User: The target is a phage tail tube protein from Bacillota, possibly just one domain of it: MSGTGLLSKGITLGYKATSGATSYTDIPDLQEIPDMGGDPEKVEVTTLADGAKRYIQGVTDYGDLEFKFLYDNSSANSGYRVMKGLAATKNIYPFMVTFPDDTTFAFSASVSVKVASAKTNEALTFSAKLTLNTDIEVTDPTAGS

The starting design is a 66-residue minibinder: SSELQRDMRDFIRFIQNASPEEIKAWREYRRKNYGPLLAAGKMNVSKLLRAFREWRAERAAERRRQ

Predicted complex (target, then binder):
Amino acid sequence: MSGTGLLSKGITLGYKATSGATSYTDIPDLQEIPDMGGDPEKVEVTTLADGAKRYIQGVTDYGDLEFKFLYDNSSANSGYRVMKGLAATKNIYPFMVTFPDDTTFAFSASVSVKVASAKTNEALTFSAKLTLNTDIEVTDPTAGS
Amino acid sequence: SSELQRDMRDFIRFIQNASPEEIKAWREYRRKNYGPLLAAGKMNVSKLLRAFREWRAERAAERRRQ
Repeated sequence: MSGTGLLSKGITLGYKATSGATSYTDIPDLQEIPDMGGDPEKVEVTTLADGAKRYIQGVTDYGDLEFKFLYDNSSANSGYRVMKGLAATKNIYPFMVTFPDDTTFAFSASVSVKVASAKTNEALTFSAKLTLNTDIEVTDPTAGS
Repeated sequence: SSELQRDMRDFIRFIQNASPEEIKAWREYRRKNYGPLLAAGKMNVSKLLRAFREWRAERAAERRRQ
């Protein structure tokens, strides 16, 4: 499953840093997006290992989305610096994935960051795991909008 | 499910590689056939992927007739 990421060509990830922001700020250095096609219909019980979670229906587990970025710690506004900063706050932020046809996937999530091991012949990357606090809302930019 | 994952990959491949004319045709199909869901705020990822699969099937049928 770890090898199922999709190349980000023409696709962007943005976020809102403050409650006053009216637009999303693109996060640079995105390399891969996760598979976002999952259906939230879950009737299977989450295990008791999750502590207080014990349910058959009615529980909304939106899951995690793992985005891969090129690692760049030499630039103050790099994707790594942005994501590391968001992770350090432990807050929930609005995010938006924008596709080349202007379709958007909007959701809110908290962030954790994991730097990938360097591999010979590849640029160093890191993963930002976005733990969803909401479902994904699709917006369709129509001509009459 | 593996069907939705395949649909998502097909959608991404299309969006990244399609001509402006093809993207315009897809957007028109989506508006025409799923406009009420969009207006009600009820479009989600699975419904989007279903719409895309249906549109692709119709386009394939039209190409065979030309």

Where does it sit on the target?

Model: Its three helices cover a site made of strands, which carry target Phe99, Thr103, Phe105 and Val138, and loops, which carry target Leu6, Met36, Gly37, Asp101 and Asp140. All structures and outcomes here are computed predictions, not measurements. Each candidate is made from, and compared with, the best design so far, called the incumbent.

User: What happens on swapping binder arginine 30 to asparagine?

Model: Arg30, in helix 2, forms salt bridges with target Asp101 and Asp140 and a hydrogen bond to Thr103. The swap brings a large predicted loss. Asn30 has no lasting contact with the target, probably because a short, neutral side chain can neither reach those acids nor balance their charge.

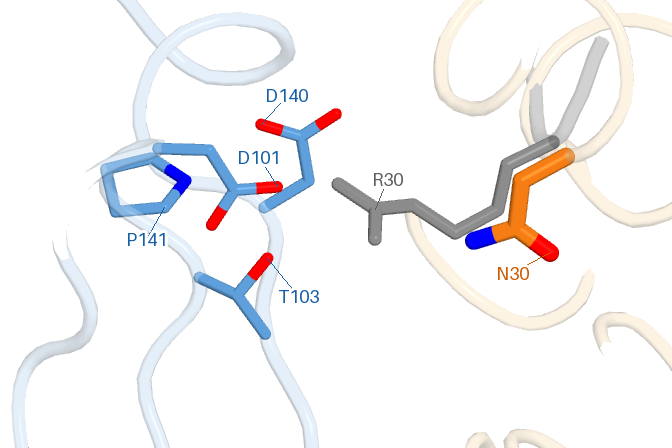
Arginine 30 to asparagine, with the old side chain in gray, the new one in orange, and target Asp101, Thr103 and Asp140 in blue. Each close-up shows one of several predicted models, with close polar atoms joined by dashes; the text counts only contacts that most of the models share.

User: What about isoleucine 12 to tyrosine?

Model: Ile12, in helix 1, rests against target Ile11 and Phe99. The prediction is essentially unchanged, so the starting design stays. Tyr12 touches target Leu6, Ile33, Met36 and Phe99 and hydrogen-bonds to the Pro34 backbone. Some contacts elsewhere disappear, which may offset what the ring adds.

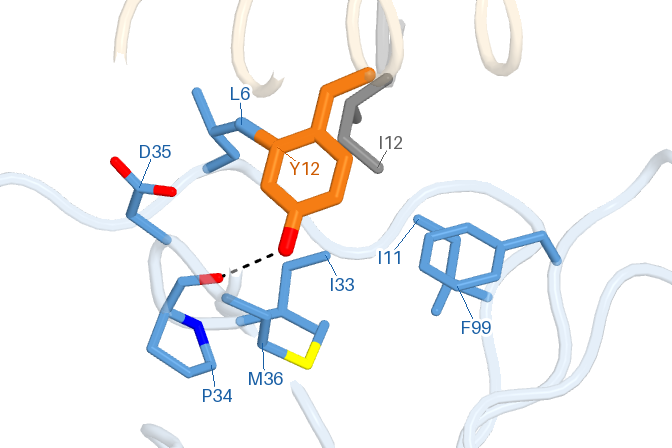
Isoleucine 12 to tyrosine, with target Leu6, Ile11, Ile33, Pro34, Met36 and Phe99.

User: And phenylalanine 11 to arginine?

Model: Phe11, in helix 1, lies against target Phe99. This candidate shows a large predicted loss. The binder can no longer be placed reliably, so its new contacts are unknown. A plausible cause is that a charged group suits this spot poorly compared with one aromatic ring meeting another.

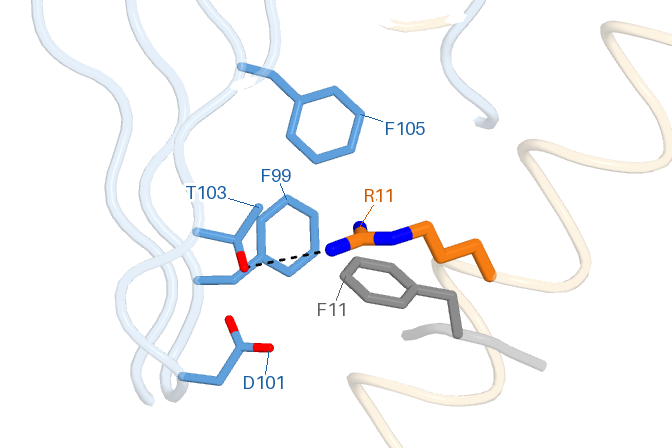
Phenylalanine 11 to arginine, with target Phe99, Asp101, Thr103 and Phe105.

User: How does leucine 4 to isoleucine fare?

Model: Leu4, early in helix 1, touches target Gly37. Predicted binding stays about level, and the swap is not kept. Ile4 meets target Gly37 and Gly38, suggesting that either of these similar hydrophobic side chains can cover this loop.

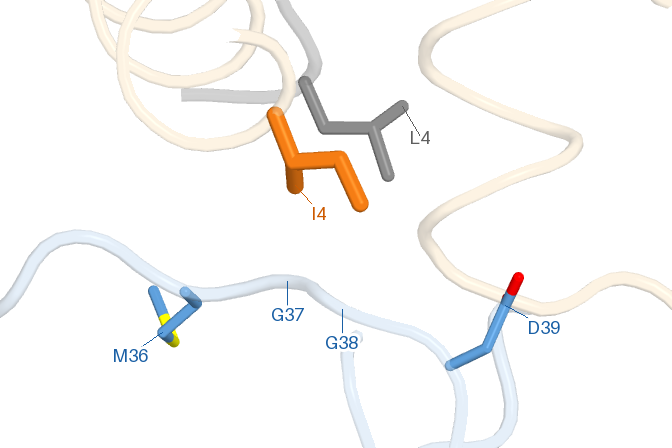
Leucine 4 to isoleucine, with target Met36, Gly37, Gly38 and Asp39.

User: What does methionine 8 to valine do?

Model: Met8 extends from helix 1 to target Met36, Gly37, Phe99 and Phe105. The result is a predicted loss. Of those partners, Val8 retains only Met36, so it is probably too short to fill the space beside the target's aromatic rings.

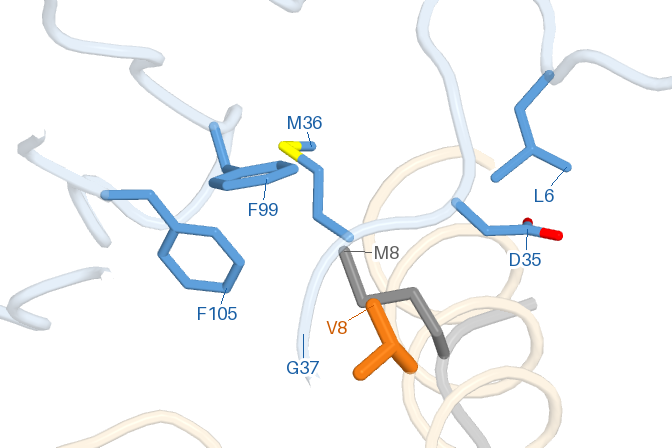
Methionine 8 to valine, with target Met36, Gly37, Phe99 and Phe105.

User: And arginine 27 to lysine?

Model: Arg27, in helix 2, only grazes target Asp101. The swap gives a predicted gain, and this candidate becomes the incumbent. Lys27 forms a salt bridge with target Asp102. Since the charge is the same, the benefit likely comes from placing it better. Binder Arg9 also pairs with target Asp35, though that bridge appears in some rejected candidates too.

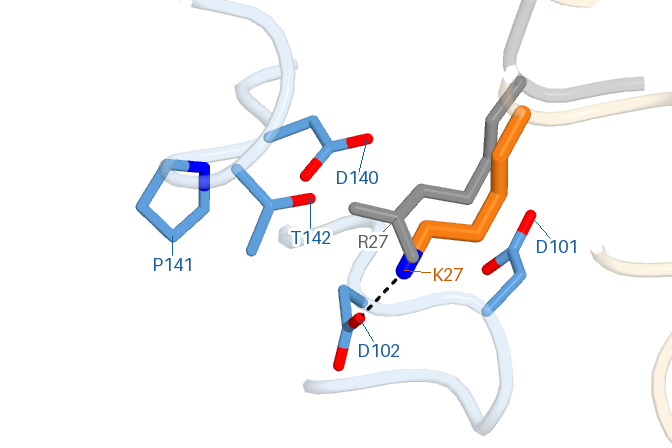
Arginine 27 to lysine, with target Asp101, Asp102 and Asp140.

User: With Lys27 in place, what about leucine 38 to phenylalanine?

Model: Leu38, in helix 2, lies along target Val138, Thr139 and Asp140. There is no appreciable predicted change, so leucine stays. Phe38 touches the same residues, and its extra bulk apparently finds nothing more to cover.

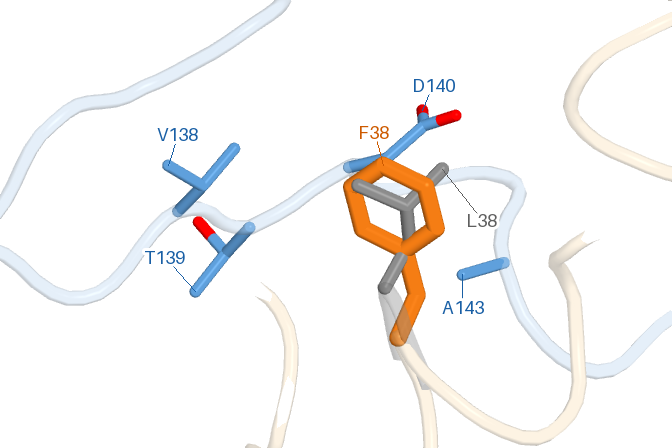
Leucine 38 to phenylalanine, with target Val138, Thr139 and Asp140.

User: What follows from valine 45 to alanine?

Model: Val45, in helix 3, sits against target Phe105 and Ile136. A large predicted loss follows. Ala45 still touches both, so the contacts alone do not explain the drop. A lone methyl group may fill this hydrophobic patch too loosely.

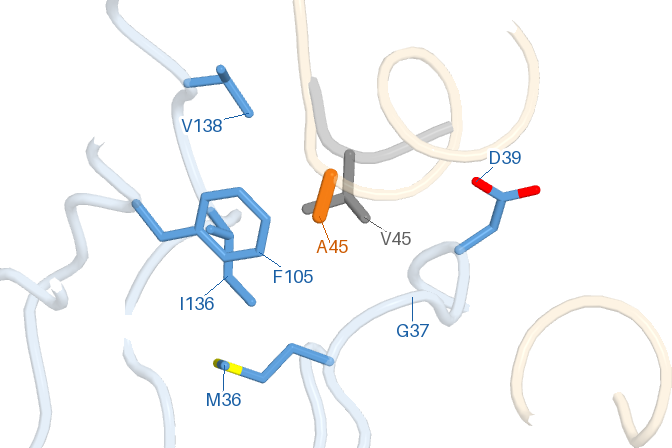
Valine 45 to alanine, with target Phe105, Ile136 and Val138.

User: What about lysine 27 to serine together with leucine 38 to histidine?

Model: Lys27 pairs with target Asp102, while Leu38 covers target Val138, Thr139 and Asp140. Together the swaps produce a large predicted loss. His38 keeps those neighbors and adds hydrogen bonds to Asp140 and the Val138 backbone. However, Ser27 has no stable partner, and binder Trp26 and Arg30 lose hydrogen bonds to target Asp101. A weaker hold on the acidic patch is a likely cause, but neither swap can be blamed alone.

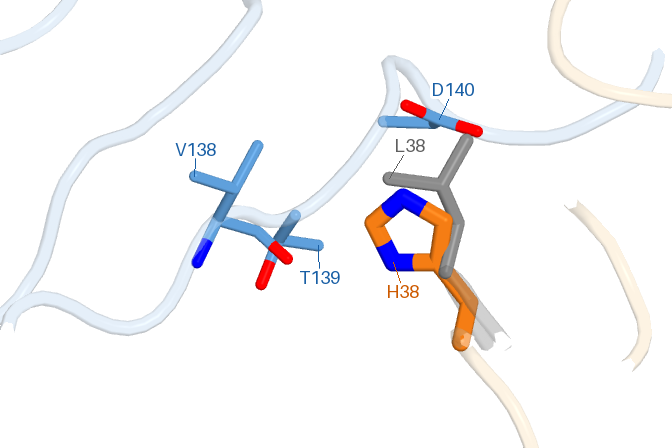
Leucine 38 to histidine, with the old binder overlaid on the new pose beside target Val138, Thr139 and Asp140.

User: And isoleucine 23 to leucine?

Model: Ile23, in helix 2, leans on target Asp101. This one comes out as a predicted loss. Leu23 hardly reaches that residue. The two side chains are the same size, so the position of the branch probably matters for the fit.

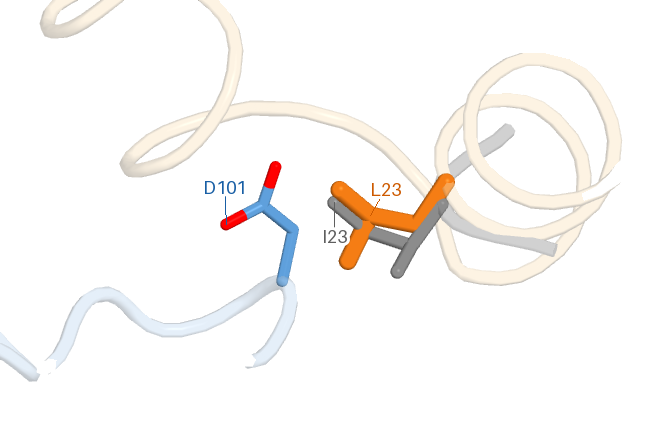
Isoleucine 23 to leucine, with target Asp101.

User: How about methionine 8 to lysine plus arginine 31 to asparagine?

Model: Met8 touches target Met36, Gly37, Phe99 and Phe105, while Arg31, in helix 2, has no persistent contact in the incumbent. The predicted loss is large. Lys8 leaves both rings, lying by target Asp35 and hydrogen-bonding to the Met36 and Gly37 backbone, and Asn31 touches target Ala143. Losing hydrophobic cover over the rings would fit the Val8 result, although the swaps are not separated here.

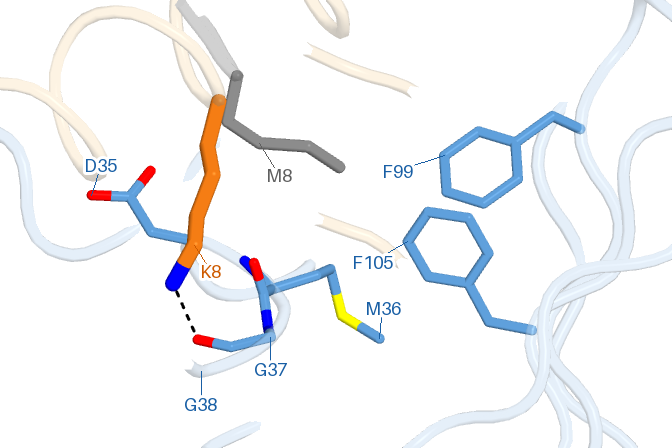
Methionine 8 to lysine, with target Asp35, Met36, Gly37, Phe99 and Phe105.

User: What about lysine 27 to serine with asparagine 44 to tryptophan?

Model: Lys27 bridges to target Asp102, and Asn44, in the loop before helix 3, brushes target Ile136 and Val138. The pair yields a large predicted loss. The modelled arrangement is too uncertain to read contacts from. Removing the salt bridge, crowding the loop with a bulky ring, or both could be responsible.

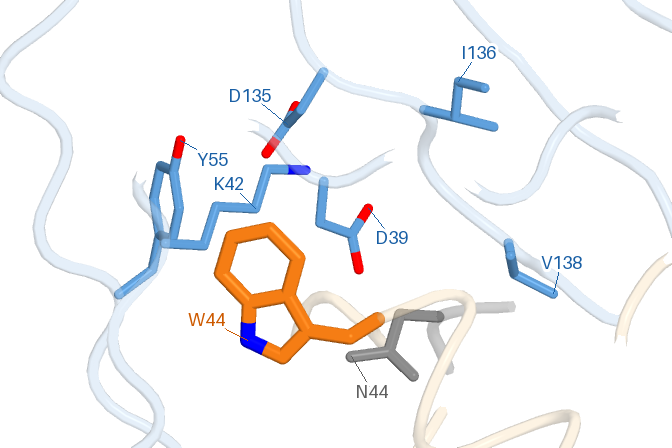
Asparagine 44 to tryptophan, with target Asp39, Asp135, Ile136 and Val138.

User: And arginine 30 to proline?

Model: In the incumbent, Arg30 bridges target Asp101 and Asp140 and hydrogen-bonds to Thr103 and the Asp101 backbone. Replacing it again causes a large predicted loss. Pro30 holds on to nothing in the target, and a new salt bridge from binder Arg31 to target Asp140 does not compensate. As with asparagine, the missing arginine network is the likely reason, and proline may also distort the helix.

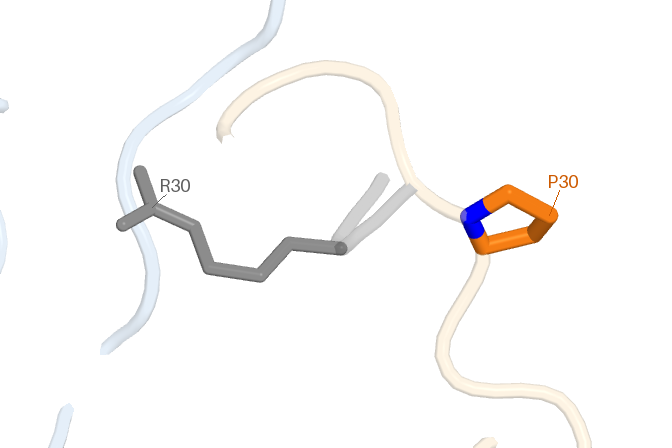
Arginine 30 to proline, with the old binder overlaid on the new pose and no target residue near enough to draw.

User: What does isoleucine 15 to valine do?

Model: Ile15, in helix 1, contacts target Phe99, Pro100 and Asp101. Here there is a predicted gain, so Val15 joins Lys27 in the incumbent. Val15 keeps Pro100 and Asp101 but gives up Phe99, and binder Phe11 now reaches target Thr103. The smaller side chain may let the helix settle more comfortably, though the contacts do not establish that.

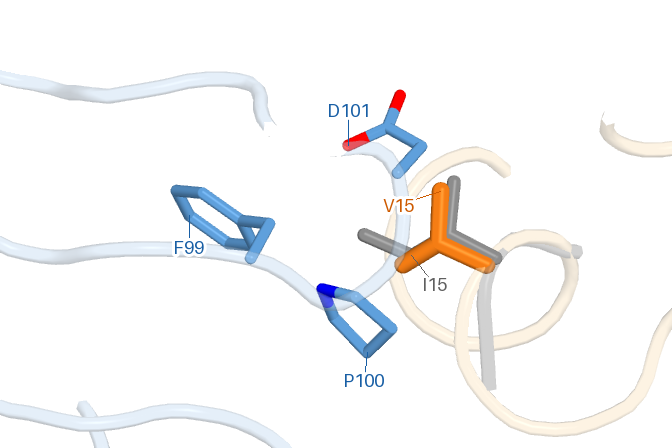
Isoleucine 15 to valine, with target Phe99, Pro100 and Asp101.

User: How does glycine 41 to arginine fare?

Model: Gly41, in the loop after helix 2, only skims target Glu137, Val138 and Thr139. The prediction is about even, and glycine stays. Arg41 forms a salt bridge with target Glu137, but the cost of shedding water and fixing a flexible side chain may cancel its value.

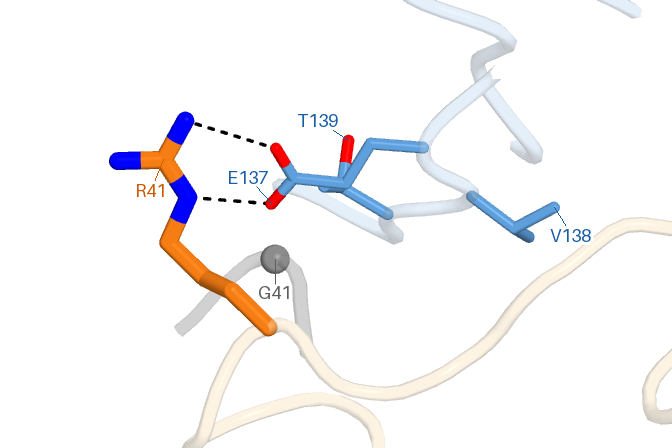
Glycine 41 to arginine, with target Glu137, Val138 and Thr139.

User: And leucine 38 to serine?

Model: In the current incumbent, Leu38 rests on target Thr139. The swap leads to a predicted loss. Ser38 hydrogen-bonds to target Asp140 but no longer covers Thr139, and binder Arg30 loses its bond to the target's Asp101 backbone. Given that phenylalanine is tolerated and the histidine candidate fares poorly, nonpolar bulk seems more useful here than an added hydrogen bond.

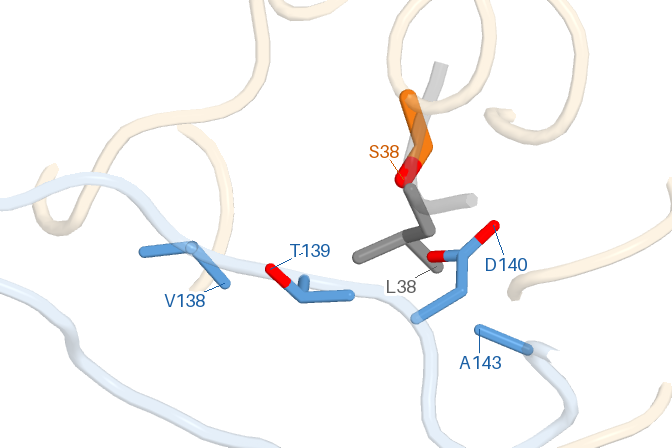
Leucine 38 to serine, with target Val138, Thr139 and Asp140.

User: What about methionine 8 to phenylalanine with leucine 48 to phenylalanine?

Model: Met8 meets target Met36, Gly37, Phe99 and Phe105, and Leu48, in helix 3, meets target Phe105 and Val138. The combination brings a predicted gain and becomes the incumbent. Phe8 keeps the methionine's partners and adds target Leu6, Ile33 and Asp35, while Phe48 adds target Thr103. Both rings touch target Phe105 and probably fill the surrounding hydrophobic surface more completely, but their separate contributions are unknown.

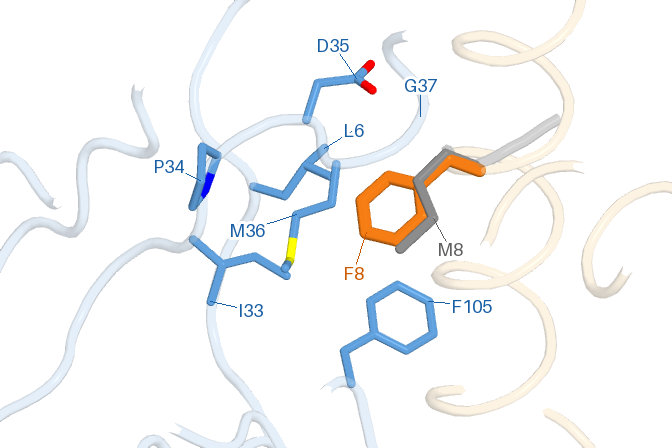
Methionine 8 to phenylalanine, with target Leu6, Ile33, Asp35, Met36, Gly37 and Phe105.

User: Which design is best overall?

Model: It is that incumbent, which carries Phe8, Val15, Lys27 and Phe48 and shows a large predicted gain over the start, with a confidently modelled interface. Its sequence is: SSELQRDFRDFIRFVQNASPEEIKAWKEYRRKNYGPLLAAGKMNVSKFLRAFREWRAERAAERRRQ

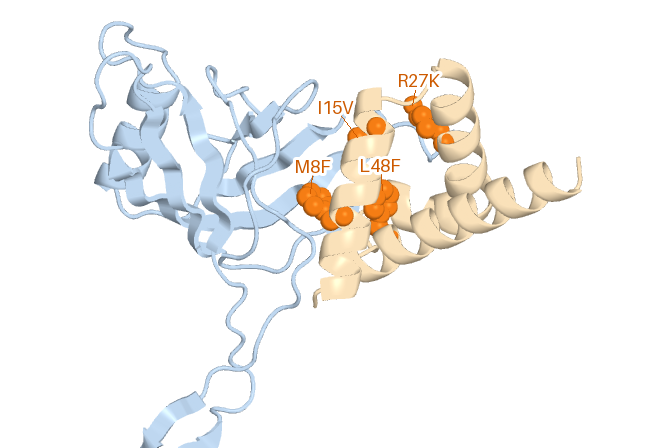
The whole final complex, with the target in pale blue, the binder in pale orange, and side chains that differ from the start as orange spheres.

User: So what does this target want from a binder?

Model: The predictions favor close hydrophobic cover over target Phe99, Phe105, Ile136 and Val138. The binder supplies it with aromatic rings at 8 and 48, favored as a pair, along with Phe11 and Val45. Fit seems to count for more than size, since valine is preferred to isoleucine at 15, and isoleucine to leucine at 23. At 38, either leucine or phenylalanine serves.

They also favor long, positive side chains facing the target's acids: binder Arg30 between target Asp101 and Asp140, and binder Lys27 beside target Asp102. The best design retains hydrogen bonds from binder Trp26 to target Asp101, from binder Gln16 to the backbone of target Leu7 and Lys9, and between the backbones of binder Met43 and target Val138, though no swap tests these directly.

The swaps at binder positions 4, 12 and 41 add contacts without a predicted benefit. The predictions argue against replacing Arg30, shrinking the side chains at 8, 38 or 45, and putting a positive charge at 11. Lysine at 8 and serine at 27 also look unfavorable, although that evidence comes only from paired swaps.